# Substitutions in a nanobody against a DUF6894 family protein

The target is a DUF6894 family protein from Methylobacterium.

Target sequence: MAVSDPAEIAVGACGKVGKTSMPRRLYRFHCLGGGDAVFDLCGRWLSSIREVRQQADRVALALMIGVSCQDWTMWFVDVRDAAGRLVLMRAFTVVKVA

Starting nanobody, numbered sequentially along the chain: EVQLVESGGGLVKPGGSLRLSCAASGFTFDLSAMAWFRQAPGKEREFVSAIILDSLANYADSVKGRFTISRDNAKNSLYLQMNSLRAEDTAVYYCAASGSVFGWKRASGYDVWGQGTLVTVSS

The predicted pose of the binder on its target:
Amino acid sequence: MAVSDPAEIAVGACGKVGKTSMPRRLYRFHCLGGGDAVFDLCGRWLSSIREVRQQADRVALALMIGVSCQDWTMWFVDVRDAAGRLVLMRAFTVVKVA
Amino acid sequence: EVQLVESGGGLVKPGGSLRLSCAASGFTFDLSAMAWFRQAPGKEREFVSAIILDSLANYADSVKGRFTISRDNAKNSLYLQMNSLRAEDTAVYYCAASGSVFGWKRASGYDVWGQGTLVTVSS
Repeated sequence: MAVSDPAEIAVGACGKVGKTSMPRRLYRFHCLGGGDAVFDLCGRWLSSIREVRQQADRVALALMIGVSCQDWTMWFVDVRDAAGRLVLMRAFTVVKVA
Repeated sequence: EVQLVESGGGLVKPGGSLRLSCAASGFTFDLSAMAWFRQAPGKEREFVSAIILDSLANYADSVKGRFTISRDNAKNSLYLQMNSLRAEDTAVYYCAASGSVFGWKRASGYDVWGQGTLVTVSS
């Protein structure tokens, strides 16, 4: 399975300053660990690093609550931007369950 | 009326390919998990593949590298591309959906099921 989609090109035309919203960028939230992987096939368009971290935590939580008998201690969310650059590496063990 | 309808099953020779489709209709909430399960005669339903949170895909070890799951969120449709089919892939394939990701790797985590589509891999 491909980690990135070569047809996905961010279109980043930005106007002058004002009350315009910040440009959204595409991020993919892959999860890796234990000899297994979960691949983010579509990604999400987000506009801030805070949103990226919140999404990474949501992804990790969804996996952990969905498979309750699995050891998650060596699992990470591997967040990549559209160019394939690592933006955030988030350990499942630091994600708090509310 | 909430419905899942599978299609695309049939008879295929070993090494062949099939593409299964599942159309979802009548839902008034987001389908946070959609999955394929299969059941061979005399066996329990087993997990094949799922997409959760609209885009995160996982596969059973037995189908990794051969099967590809995909979802068209605009059409509320789920697909399973099955390549390099083997006799042991013979089963009724079921589409399942849930508004929650709780238990997404187990059959008990899914609220809505299709009637299934038969895949037979035989010479």

Each verdict on binding comes from scoring the interface of a predicted structure, so neither structures nor outcomes are measured.

## The binder's CDR1

Q: What does F29S, which trades an aromatic ring in CDR1 for a small polar group, do to binding?

A: It is predicted to be harmless, with no real gain either. Neither Phe29 nor Ser29 of the binder keeps a contact with the target, which probably explains the indifference. The starting design remains the running best.

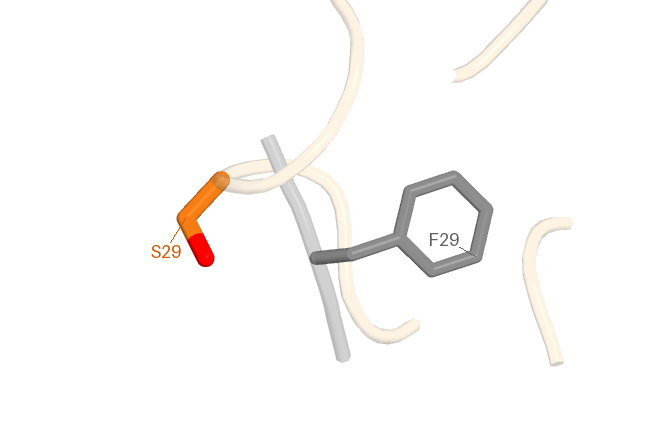
F29S, with the old side chain gray and the new one orange; target residues, blue in these close-ups, are too distant to appear here. Each close-up shows one of several predicted models, with close polar atoms joined by dashes; only those that persist from model to model count as bonds in the text.

Q: How does S32K, which puts a long, positively charged side chain in CDR1, fare?

A: The mutant is predicted to bind far more tightly and becomes the running best. Neither Ser32 nor Lys32 steadily touches the target, but the pose shifts. Binder Leu53 gains target Leu63, and binder Leu56 leaves target Val59 for Val38 and Leu63. Binder Ser55 loses a hydrogen bond to target Asp40, and binder Asn58 loses contact with target Val38. The benefit may come from better seating of the leucines, though the contacts do not show how lysine brings that about.

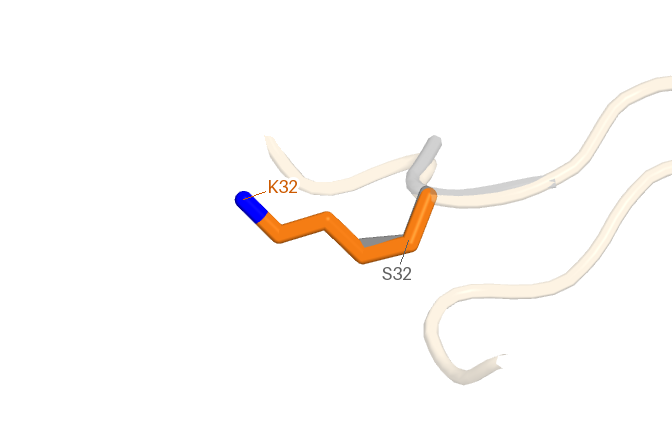
S32K, with the old binder laid onto the new pose and no target residue near enough to draw.

## CDR2 and the target's strand

Q: With Lys32 carried forward, what follows from Y59K in CDR2?

A: A large loss of binding is predicted. Binder Tyr59 rests against Phe39 on the target's strand, whereas Lys59 finds no lasting partner. The pose shifts, separating binder Ile51 from target Leu41 and binder Leu53 from target Leu63. A flexible, charged chain seems a poor replacement for a ring beside another ring.

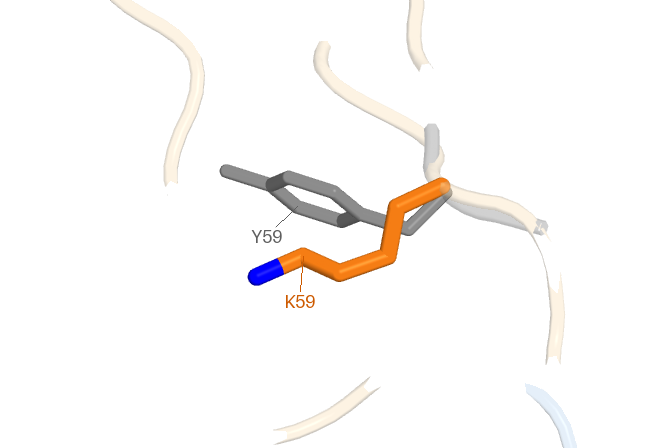
Y59K, with the old binder laid onto the new pose and no target residue within drawing range.

Q: What happens when S55G removes a side chain from CDR2?

A: The substitution is predicted to be very harmful. Binder Ser55 makes a backbone-to-backbone hydrogen bond with target Leu41 and touches Cys42, but the mutant cannot be placed reliably on the target. Glycine could in principle make the same bond, so the likely costs are the missing side chain and a more flexible loop.

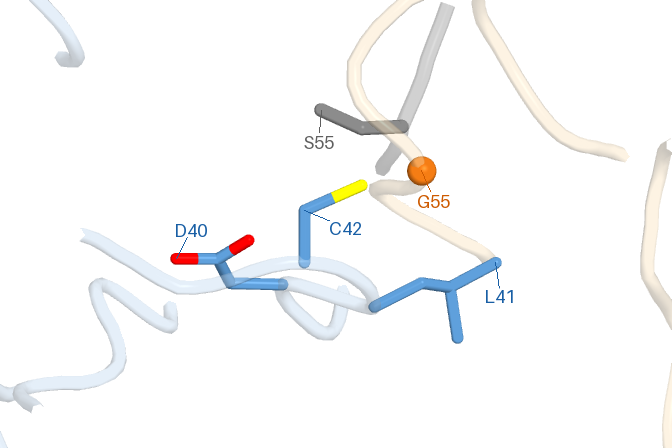
S55G, laid onto the earlier pose beside target Asp40, Leu41 and Cys42.

Q: I51L exchanges one isomer for another in CDR2. What is the effect?

A: It is predicted to destabilize the complex greatly. Binder Leu51 touches target Leu41 just as Ile51 does, yet the pose moves. Binder Leu53 and Leu56 both lose target Leu63, and binder Val101 loses target Val67. New hydrogen bonds from binder Ser55 apparently do not compensate. The exact shape of Ile51 may help set how the whole binder sits.

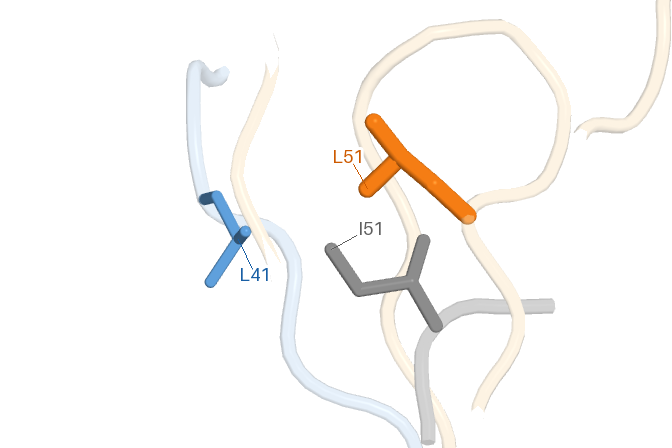
I51L next to target Leu41.

## Around the target's helix

Q: How does V101L, a slightly longer hydrophobic side chain in CDR3, compare with the running best?

A: It is far inferior by the score. Binder Val101 touches target Val67 and shares a backbone hydrogen bond with Ser68, in the loop after the helix. In a shifted pose, Leu101 meets Ala62 on the target's helix instead, while binder Leu53 and Leu56 lose target Leu63. That rearrangement seems to cost more than a new salt bridge from binder Lys64 to target Asp36 returns.

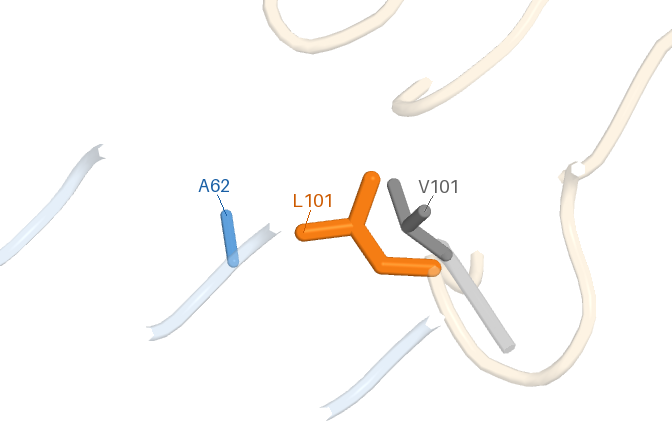
V101L near target Ala62, with the old binder laid onto the new pose.

Q: What does shortening a CDR2 side chain with L56V do?

A: The mutant is predicted to bind much more weakly. Binder Leu56 spans Val38 and Asp40 on the target's strand and Leu63 on its helix. With valine, no dependable binding arrangement emerges. Valine is still hydrophobic, but it probably lacks the reach to connect these surfaces.

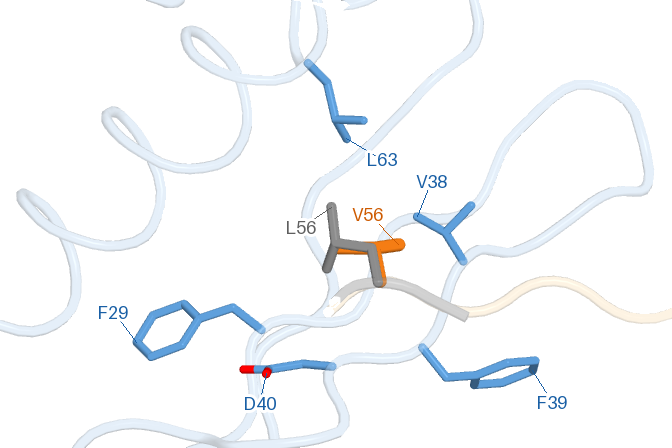
L56V, laid onto the earlier pose among target Phe29, Val38, Phe39, Asp40 and Leu63.

Q: L53R brings a positive charge into CDR2. How does the complex respond?

A: Strong destabilization is predicted. Binder Leu53 lies against target Leu63, and the arginine mutant's position is too uncertain to assign contacts. A bulky, charged group presumably suits this nonpolar face of the helix poorly.

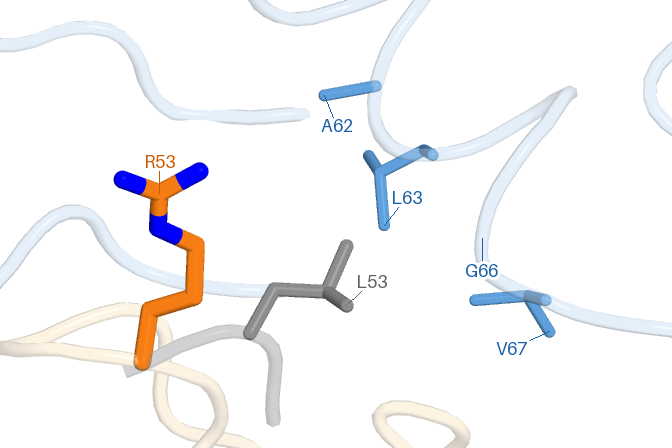
L53R, laid onto the earlier pose by target Ala62, Leu63, Gly66 and Val67.

Q: What about L56S, which makes a CDR2 side chain small and polar?

A: It is predicted to diminish binding sharply. The model no longer settles on a trustworthy complex. Serine is unlikely to replace leucine's contacts with target Val38, Asp40 and Leu63, since it is even smaller than valine and offers little nonpolar surface.

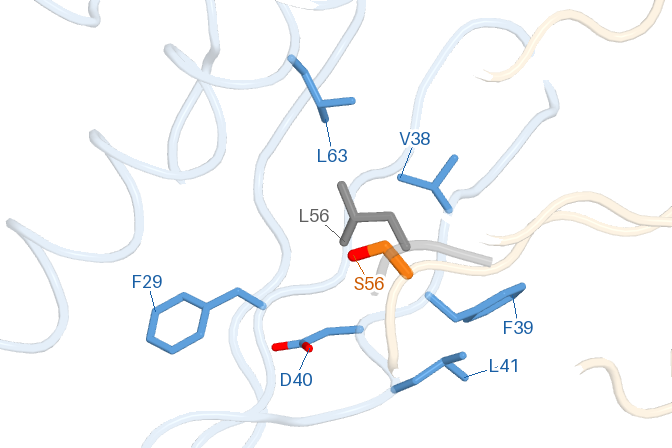
L56S, laid onto the earlier pose with target residues including Val38, Asp40 and Leu63.

## The target's strand and loops

Q: What is the result of A57T, which adds a hydroxyl and a methyl group in CDR2?

A: The substitution is predicted to be highly harmful. Binder Ala57 pairs its backbone with that of target Phe39 and touches Leu41, while the mutant's placement is uncertain. Backbone pairing holds the chains close, so there may be no room for a branched side chain.

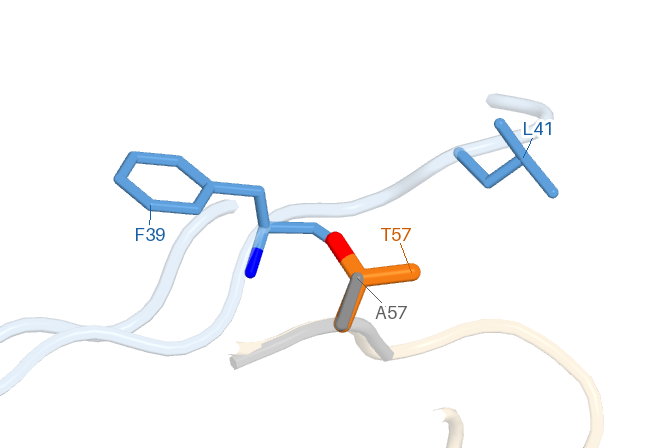
A57T beside target Phe39 and Leu41.

Q: F102E replaces an aromatic ring in CDR3 with an acid. How does it fare?

A: It is predicted to boost binding, and the running best now carries both S32K and F102E. Binder Phe102 leans on target Ser68 and Cys69. Glu102 forms hydrogen bonds to their backbone and also touches target Val67. Binder Val101 gives up its backbone bond to target Ser68 but gains Gly66, and binder Asn58 regains target Val38. A carboxylate can accept hydrogen bonds from a loop's exposed backbone amides, which plausibly explains the gain.

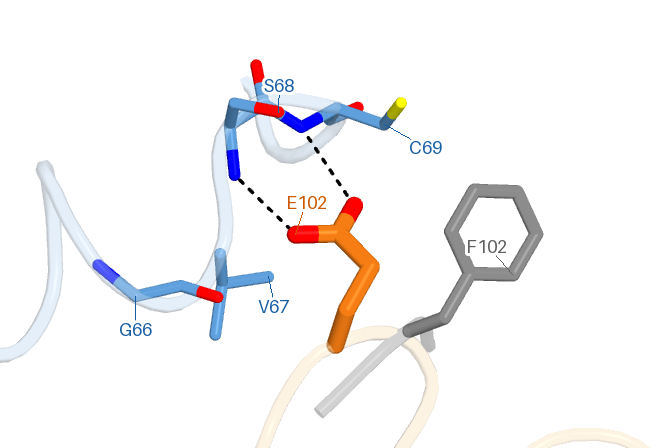
F102E alongside target Gly66, Val67, Ser68 and Cys69.

## CDR2 against the helix

Q: On this new running best, what does L53I in CDR2 do?

A: The mutant is predicted to bind more weakly. Binder Ile53 keeps leucine's contacts with target Ala62 and Leu63 and even adds Gly66. Elsewhere, however, binder Asn58, Val101 and Glu102 lose touch with target Val38, Gly66 and Val67, respectively, although the backbone bond from Val101 to target Ser68 returns. Branching closer to the backbone may nudge the rest of the interface out of place.

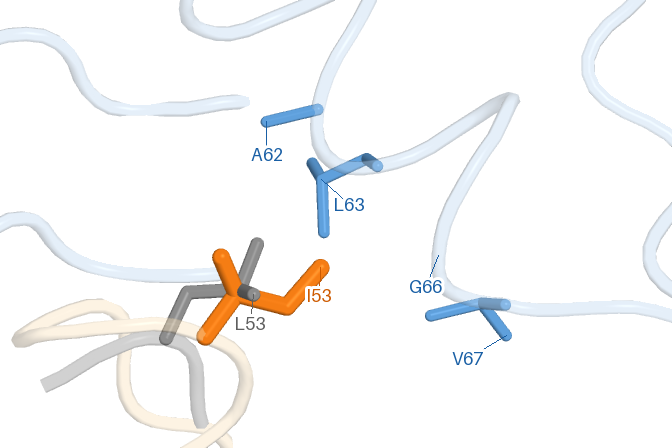
L53I facing target Ala62, Leu63, Gly66 and Val67.

Q: What happens with L56R, a long, charged side chain in CDR2?

A: Predicted binding is greatly diminished. The mutant has no reliable pose to compare with leucine's seat among target Val38, Asp40 and Leu63. Arginine might seem a partner for that aspartate, but the site is largely nonpolar. Together with valine and serine, it suggests a need for both leucine's size and its hydrophobicity.

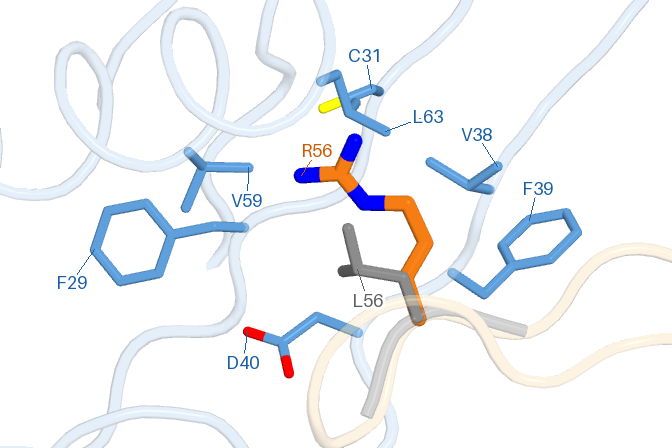
L56R, laid onto the earlier pose with target residues including Val38, Asp40, Val59 and Leu63.

## CDR3 and CDR2 along the strand

Q: How does K105Y, from a charged to an aromatic side chain in CDR3, affect the complex?

A: It is predicted to destabilize it severely. In the running best, binder Lys105 forms a salt bridge with target Asp36. Tyr105 touches target Val67 instead, the pose shifts, and binder Glu102 loses both target Val67 and its bond to the Ser68 backbone. The lost charge pair and the disturbed loop probably both contribute.

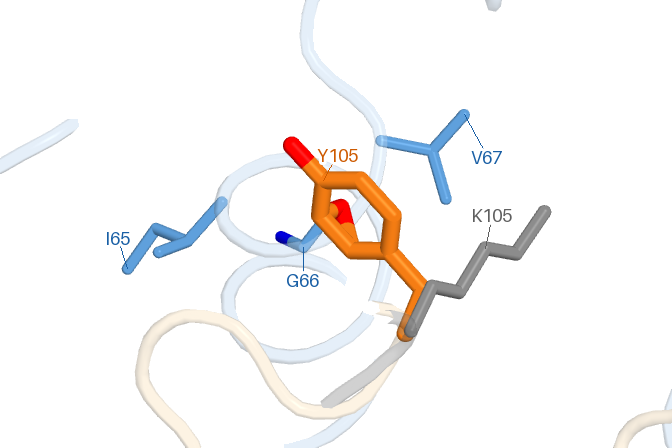
K105Y near target Ile65, Gly66 and Val67, with the old binder laid onto the new pose.

Q: What comes of placing proline in CDR2 with I51P?

A: The mutant is far inferior by the score. Binder Ile51 touches target Leu41, whereas Pro51 holds no steady contact. Binder Asn58, Val101 and Glu102 also lose some packing. Proline is shorter and constrains the backbone, and either property could matter at a position where even leucine is disfavored.

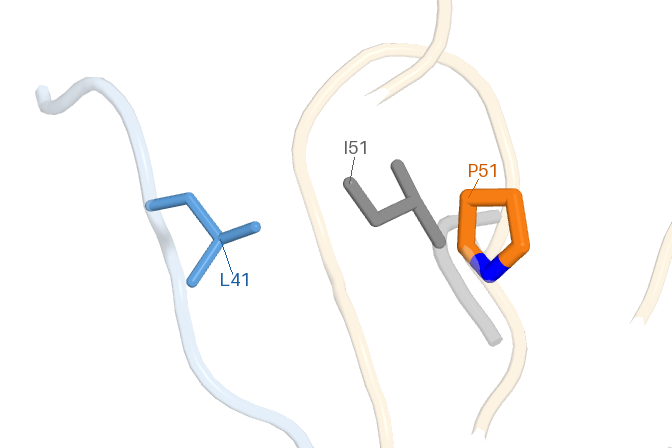
I51P with target Leu41.

Q: N58E turns a CDR2 amide into a longer acid. What follows?

A: Much weaker binding is predicted. Binder Asn58 makes hydrogen bonds to target Asp36 and the backbone of Ala37, and it touches Val38. The mutant cannot be positioned with confidence. Glutamate lacks asparagine's side-chain hydrogen bond donor and would bring negative charge close to target Asp36, both plausible reasons for the loss.

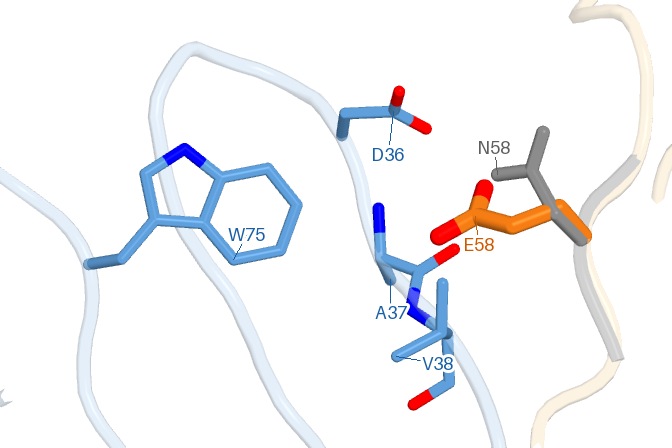
N58E, laid onto the earlier pose by target Asp36, Ala37, Val38 and Trp75.

Q: What does W104Y, a smaller aromatic side chain in CDR3, do?

A: It is predicted to be very harmful. Binder Trp104 touches both Val38 on the target's strand and Val67 in its loop, while Tyr104 keeps only Val67. Tryptophan's broader ring system appears necessary to bridge the two regions.

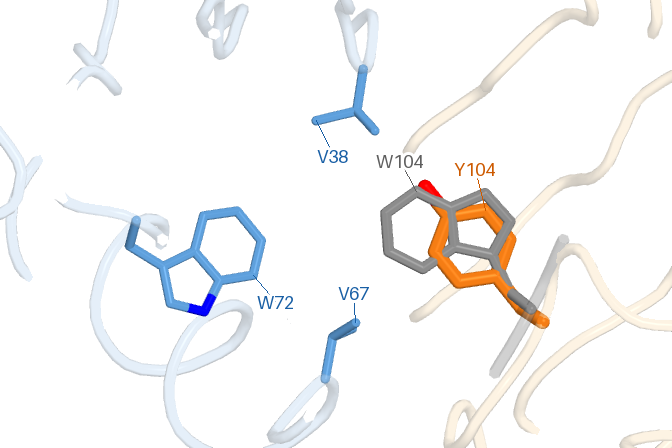
W104Y among target Val38, Val67 and Trp72.

## The end of the helix

Q: How does V101L in CDR3 fare now that its neighbor is Glu102?

A: This time it is predicted to be harmless, and the running best stays unchanged. Binder Leu101 keeps valine's contacts with target Gly66 and Val67. Binder Glu102 gains a hydrogen bond to target Ser68 and loses the one to the Cys69 backbone. The same substitution is predicted to be very harmful beside Phe102, so Glu102 may anchor the loop well enough to accommodate leucine.

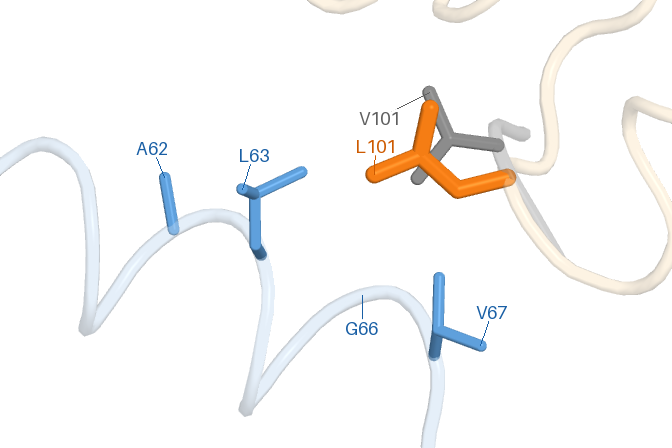
V101L with target Ala62, Leu63, Gly66 and Val67.

Q: What is the effect of L53V, a shorter branched side chain in CDR2?

A: It is predicted to diminish binding. Binder Val53 still reaches target Ala62 and Leu63, and binder Val101 gains hydrogen bonds to target Ser68. As with L53I, though, binder Asn58, Val101 and Glu102 part from target Val38, Gly66 and Val67. Valine and isoleucine both branch at the beta carbon, which supports the idea that shape matters here.

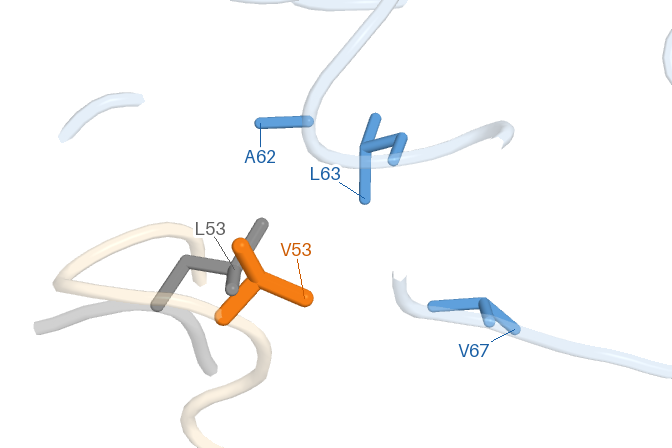
L53V beside target Ala62, Leu63 and Val67.

## The whole interface

The best design overall carries S32K and F102E. It is predicted to bind far more tightly than the starting nanobody, and its interface is modelled with confidence.

Final sequence: EVQLVESGGGLVKPGGSLRLSCAASGFTFDLKAMAWFRQAPGKEREFVSAIILDSLANYADSVKGRFTISRDNAKNSLYLQMNSLRAEDTAVYYCAASGSVEGWKRASGYDVWGQGTLVTVSS

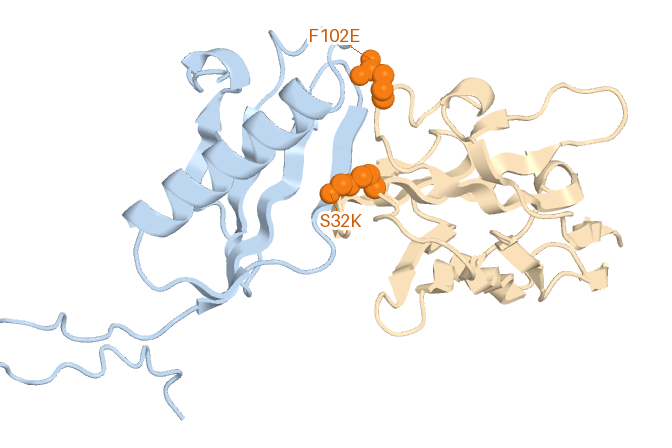
The final complex, with the target pale blue, the binder pale orange and the side chains from S32K and F102E as orange spheres.

The predictions favor a binder whose CDR2 pairs with the target's backbone at Phe39 and Leu41, using the small residues Ala57 and Ser55. Around that pairing, they favor binder Ile51 against target Leu41, aromatic Tyr59 against target Phe39, and Asn58 and Lys105 as hydrogen-bonding and positively charged partners for target Asp36.

On the nonpolar surface formed by target Val38, Ala62, Leu63 and Val67, they favor leucines at binder positions 53 and 56 and tryptophan at 104. At the backbone of target Ser68 and Cys69, binder Glu102 is preferred to phenylalanine, and with it in place position 101 accepts valine or leucine. Binder Lys32 appears to help indirectly, while position 29 tolerates serine.

The predictions argue against arginine or beta-branched residues at binder positions 53 and 56, serine at 56, glycine at 55, threonine at 57, an acid at 58, and leucine or proline at 51. They also disfavor giving up the ring at 59, the larger ring at 104 or the charge at 105. Even swaps among similar hydrophobic residues often weaken predicted binding, so this target appears to demand a particular shape as well as suitable chemistry.